Student: The target is a MerR family transcriptional regulator from Pseudomonadota: MKIGELAERTGISVRMLRYYEAEGLLRPTRTGSGYRDFSEADAETAQRIRLLGSAGLNLRTIQQLLPCVQSDHPLFTPCDDLRRILTEQIELFDRRIEILNQSRSILAGFLSSAS

The starting nanobody is: QVQLQESGGGLVQAGGSLRLSCAASGGTVSDLNMAWFRQAPGKAREFAAGIFAESGYTDYEDSVKGRFTISRDNAKNTMYLQMNSLKPEDTAVYYCAAVLSVGLGTGLDEEDKDYWGKGTQVTVSS

Computed backbone of the complex, before any changes:
Amino acid sequence: MKIGELAERTGISVRMLRYYEAEGLLRPTRTGSGYRDFSEADAETAQRIRLLGSAGLNLRTIQQLLPCVQSDHPLFTPCDDLRRILTEQIELFDRRIEILNQSRSILAGFLSSAS
Amino acid sequence: QVQLQESGGGLVQAGGSLRLSCAASGGTVSDLNMAWFRQAPGKAREFAAGIFAESGYTDYEDSVKGRFTISRDNAKNTMYLQMNSLKPEDTAVYYCAAVLSVGLGTGLDEEDKDYWGKGTQVTVSS
Repeated sequence: MKIGELAERTGISVRMLRYYEAEGLLRPTRTGSGYRDFSEADAETAQRIRLLGSAGLNLRTIQQLLPCVQSDHPLFTPCDDLRRILTEQIELFDRRIEILNQSRSILAGFLSSAS
Repeated sequence: QVQLQESGGGLVQAGGSLRLSCAASGGTVSDLNMAWFRQAPGKAREFAAGIFAESGYTDYEDSVKGRFTISRDNAKNTMYLQMNSLKPEDTAVYYCAAVLSVGLGTGLDEEDKDYWGKGTQVTVSS
């Protein structure tokens, strides 16, 4: 399928799909006429990249995780580092949640005193 | 709160060049997915060029590709749009826009942008 059809089917903008390809996260085949041909597997990969990205994972982390999560069995992945990578990312999120909780508490305190 | 200030717009003859600047404050350009949008009279605002915070990957609208170059200078906390071989159809108000880069969860599209400049007019006479 062409990039426009991939965008429609995945709900991912053409600009984001070009970014995924440029960074090596998607690797479409080339036809005999030389244009890009995205497979159904490419559509599944794009959806997984979007899911990981929506969780706040950066490009480098997604590049490390993507080979592991493309299998349907993450507990049996060949990636020895999968558990460590996920743990580290969760710890980063826990730190951000703590900062956001502090901000929320400040606003909540301000709100209770404004009455 | 990120604030964006455009400069460098003006009147130029067709075939000429301009460089737009977008100075950021309250945030760091290396943490922002940034883009230039433009709105011609009577038209919807459209993407012109963008740069991702991570990797520095750039993307361009097809009609400006090869003529416009987006870049950033982290030391000056400023994004630039170098516009060459300008055409009358490039006449528009150009807006600098940004969003904090939160992994691959935010991109270069208009709906992703939280911060907008006031715009700078570019007029290309024939």

Tutor: Every structure and binding effect we discuss is computed, not measured.

Student: Numbering sequentially along each chain, is complex formation favoured or disfavoured by the binder substitution D109N?

Tutor: Disfavoured, the prediction says. In CDR3, D109 hydrogen-bonds to target S13 and forms a salt bridge with target R15. Asparagine keeps the shape but drops the charge, so the lost attraction to arginine probably matters. This candidate has no reliable pose, and the starting design remains the parent, our best so far.

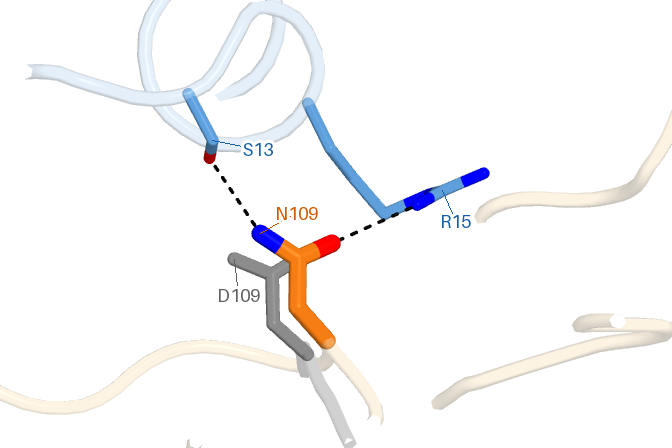
D109N beside target S13 and R15, with the old side chain gray, the new one orange and target residues blue. The close-ups each come from a single predicted structure, whose polar contacts are dashed; the text counts only contacts that most of the models share.

Student: True or false: the candidate with F52L and E54M is predicted to bind less tightly than the parent.

Tutor: True, far less tightly. In CDR2, F52 rests against target M16 and Y19, while E54 lies against target N58 and L59 and hydrogen-bonds to the latter's backbone. Leucine lacks the aromatic face and methionine the carboxylate. Either loss could hurt, but the new contacts are uncertain.

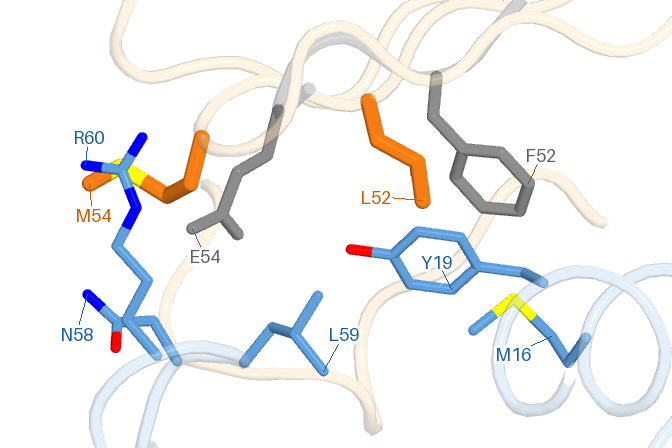
F52L and E54M with target M16, Y19, N58, L59 and R60.

Student: Is binding enhanced by S55F with G105A?

Tutor: No, predicted binding is greatly diminished. Binder S55 hydrogen-bonds to target Y19 and E23, and binder G105 bonds backbone to backbone with target G53. Phenylalanine puts a bulky ring in a polar spot, while alanine may restrict CDR3. No dependable pose emerges, and I cannot separate their effects.

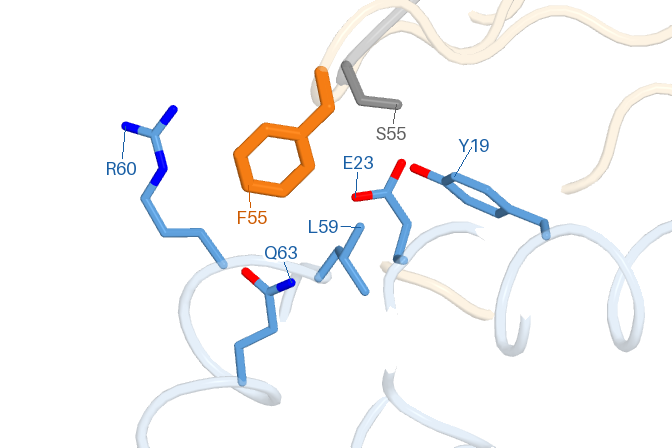
S55F with target Y19, E23, L59, R60 and Q63.

Student: Is binding lower or higher after L104M, G105L and L108Q?

Tutor: Lower, as modelled. Binder L104 nestles against target Y19, L59 and I62, with a backbone hydrogen bond to target L57, while binder L108 grazes target R15. Flexible methionine may fit the hydrophobic patch less well, but added bulk at 105 or polarity at 108 could also contribute. The candidate's placement is unresolved.

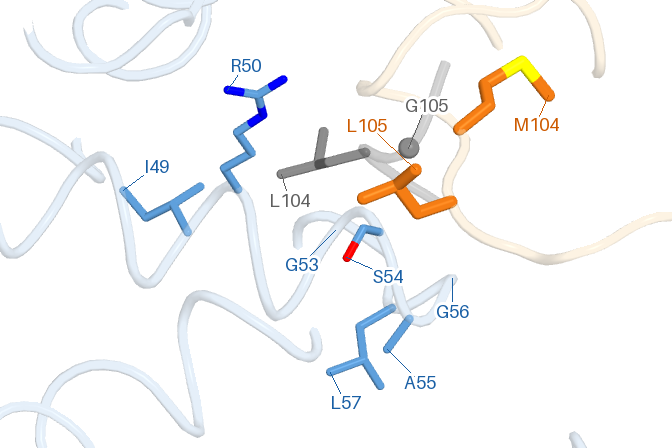
L104M and G105L laid onto the parent's pose, near target I49, G53, S54 and L57.

Student: Do Y57T and G105Q favour or disfavour complex formation?

Tutor: Neither; predicted formation is about the same, so the parent stays. In CDR2, Y57 leans on target Y19 and A22. Threonine keeps the Y19 contact and hydrogen-bonds to target E23. Binder Q105 bonds to the backbone of target S54, replacing the bond to G53. Meanwhile, binder E54 loses contact with target N58, and binder L104 its bond to target L57. Gains and losses may cancel.

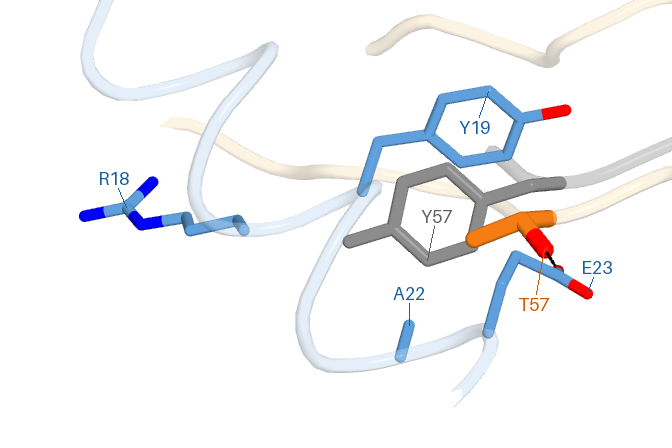
Y57T with target R18, Y19, A22 and E23.

Student: True or false: L104I with D109N loosens predicted binding.

Tutor: True, it is expected to bind less tightly. Isoleucine moves the branch of the side chain facing target Y19, L59 and I62, and asparagine again removes the charge facing target R15. There is no trustworthy pose, and since D109N hurts alone, isoleucine's own effect is unknown.

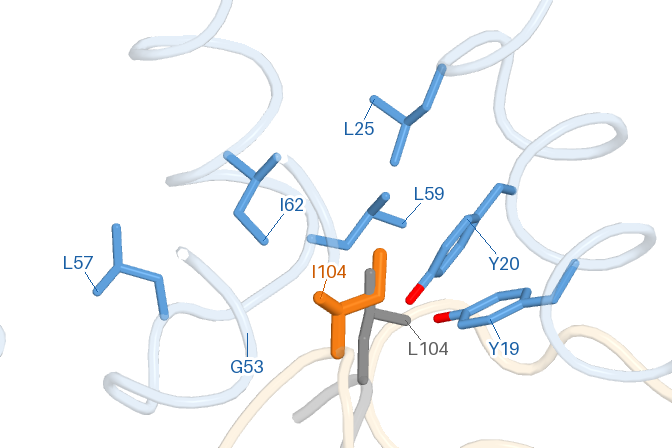
L104I with target Y19, Y20, L57, L59 and I62.

Student: Is binding enhanced by G103Y with G107L?

Tutor: No, computed binding is sharply diminished. Binder G103 only brushes target G56, L57 and N58, and binder G107 skims target M16. Glycines allow tight turns and close approach, so large side chains might crowd the target or distort CDR3, though no clear pose confirms this.

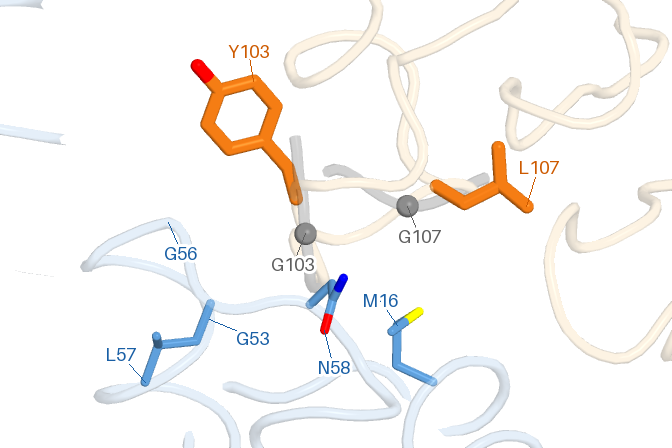
G103Y and G107L with target M16, G53, G56, L57 and N58.

Student: Is binding lower or higher after Y57V?

Tutor: Much lower, by prediction. The ring that covers target Y19 and A22 is gone, and the binder cannot be placed with confidence. Similarly sized threonine is tolerated alongside G105Q, perhaps because its hydroxyl reaches target E23. Valine offers neither ring nor hydroxyl.

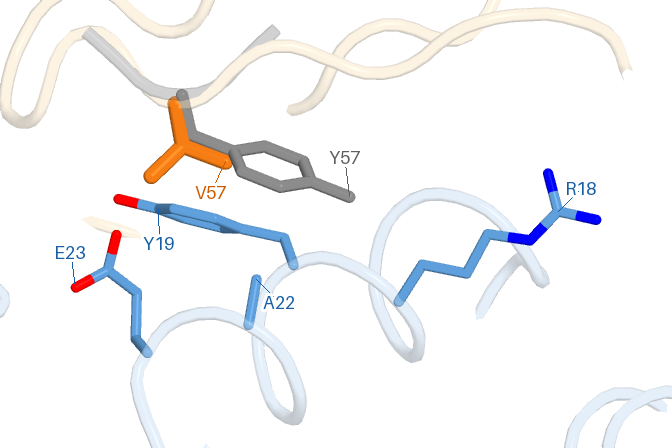
Y57V with target R18, Y19, A22 and E23.

Student: Is complex formation favoured or disfavoured by L32M with L108I?

Tutor: Favoured in the prediction, and this becomes the parent. Binder I108 settles against target R15, which leucine hardly reaches, so its branching may suit the arginine's hydrocarbon stem. Binder L104 gains contact with target Y20, although the hydrogen bonds from binder S55 to target Y19 and binder G105 to target G53 disappear. Position 32 in CDR1 has no lasting target contact either way, but could contribute indirectly.

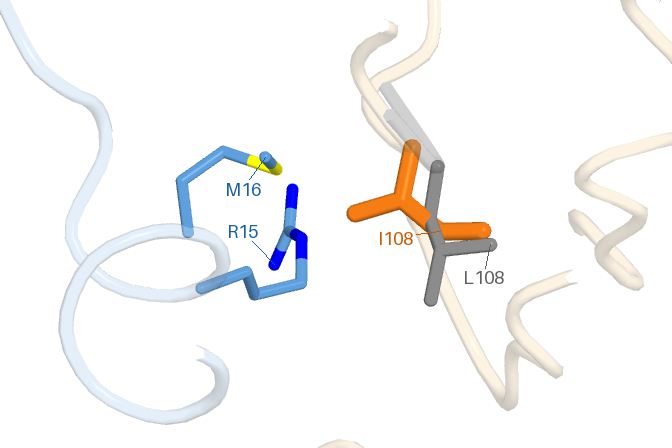
L108I with target R15 and M16.

Student: True or false: the G107D candidate is expected to bind less tightly than this parent.

Tutor: True, far less tightly. Binder G107 lightly touches target M16, and aspartate yields no convincing pose. Both it and the earlier leucine, paired with G103Y, fare badly despite opposite chemistry, suggesting a need for glycine's small size or backbone freedom.

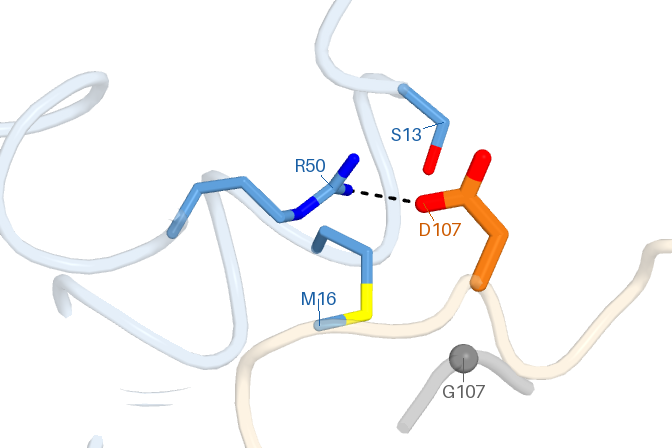
G107D with target S13, M16 and R50.

Student: Is binding enhanced by S55T?

Tutor: Yes, predicted binding is enhanced, and T55 joins the parent. Serine here hydrogen-bonds to target E23. Threonine instead bonds to target Y19 and fits against both Y19 and E23. Its extra methyl group probably improves the fit while preserving a useful hydroxyl.

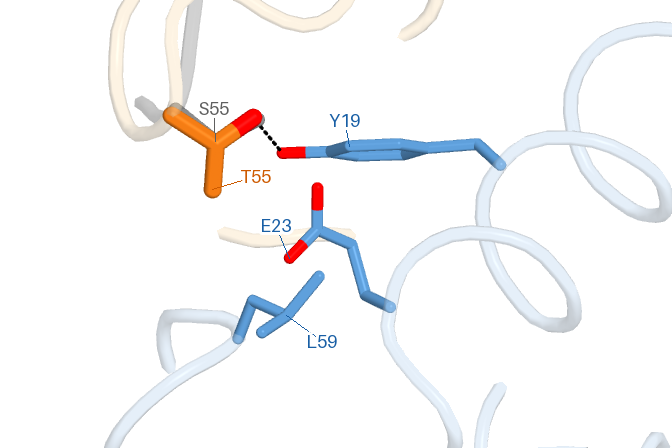
S55T with target Y19, E23 and L59.

Student: Is binding lower or higher after E111P, K113M and D114A?

Tutor: Neither; it is computed to be essentially the same, so the parent stands. These CDR3 positions make no sustained target contact before or after, which may be why removing their charges has little net effect.

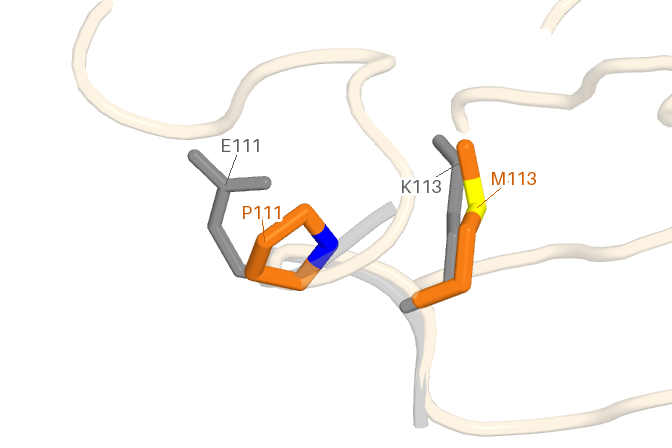
E111P and K113M, with no target residue close enough to draw.

Student: Do T28A and D114A favour or disfavour complex formation?

Tutor: They are predicted to disfavour it. Alanine removes a hydroxyl in CDR1 and a charge in CDR3, but neither position steadily touches the target in either design. The contacts do not explain this result.

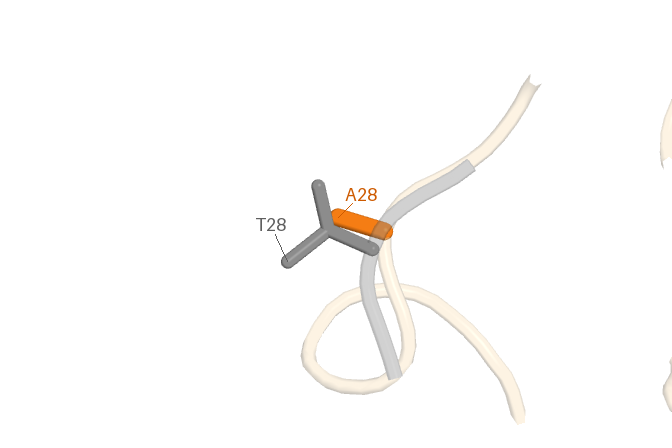
T28A, with no target residue near enough to show.

Student: True or false: F52N with L104F weakens predicted binding.

Tutor: True, and by a wide margin. Asparagine removes the binder's ring against target M16 and Y19. Phenylalanine may overfill leucine's place among target Y19, Y20, L59 and I62. The new arrangement is uncertain, and either substitution could be responsible.

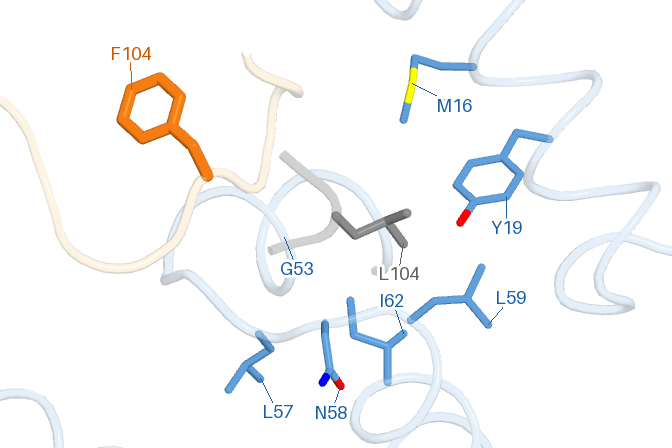
L104F laid onto the parent's pose, near target M16, Y19, L57, L59 and I62.

Student: Is binding enhanced by S101P, K113M and D114A?

Tutor: Yes, enhanced in the model, and all three pass into the parent. None makes steady target contact before or after, and a salt bridge from binder E61 to target R15 is lost, so contacts do not explain the gain. Proline might stiffen CDR3 usefully, since K113M and D114A give no gain alongside E111P, but S101P is not tested alone.

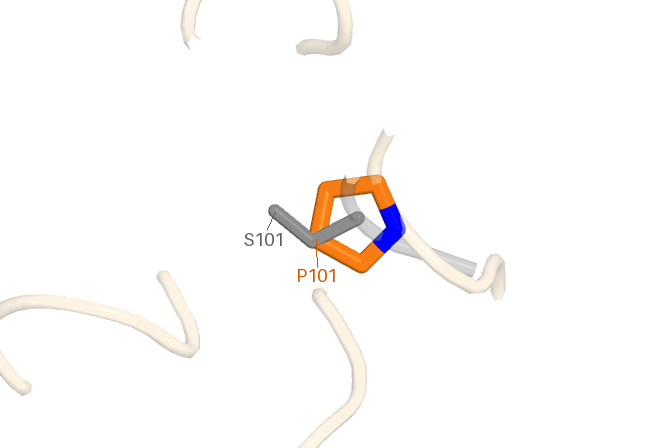
S101P, with no target residue within drawing range.

Student: Is binding lower or higher after I108P?

Tutor: Far lower, as predicted. Binder I108 sits against target R15, whereas proline scarcely reaches it. Binder D59 gains contact with that arginine, but binder L104 loses contact with target M16. Proline's constrained backbone may shift the loop as well as reducing local packing.

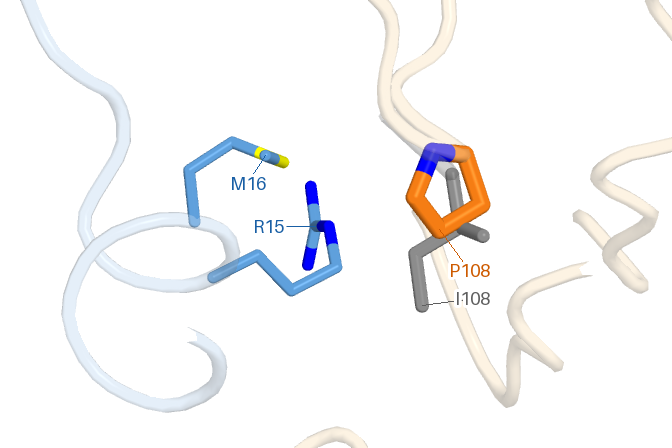
I108P with target R15 and M16.

Student: Which design comes out best overall?

Tutor: The one carrying L32M, S55T, S101P, L108I, K113M and D114A. It is predicted to bind far better than the start, with moderate confidence in its interface: QVQLQESGGGLVQAGGSLRLSCAASGGTVSDMNMAWFRQAPGKAREFAAGIFAETGYTDYEDSVKGRFTISRDNAKNTMYLQMNSLKPEDTAVYYCAAVLPVGLGTGIDEEDMAYWGKGTQVTVSS

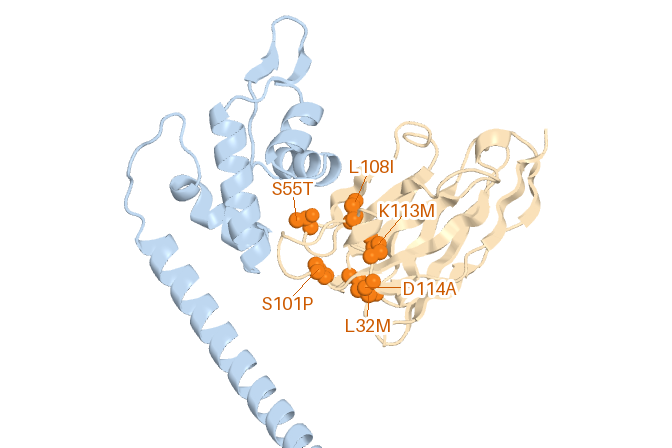
The whole final complex, with the target pale blue, the binder pale orange and side chains that differ from the start as orange spheres.

Student: What does this target want from a binder?

Tutor: The predictions favour a hydrophobic centre: binder L104 against target M16, Y19, Y20, L59 and I62, with the binder's aromatic F52 and Y57 also meeting Y19. At binder position 55, they prefer threonine, which combines a hydroxyl with close packing.

Around that centre, they favour acidic side chains facing arginines, binder D109 with target R15 and binder D59 with target R18, while binder F47 and I108 give R15 hydrophobic support. Binder E54, L104 and G105 hydrogen-bond to the target's backbone.

They argue against neutralising D109, valine at 57, proline at 108 and replacing G107. Shrinking F52, changing L104 and adding rings at 55 or 103 also look risky, though that evidence comes only from combined substitutions.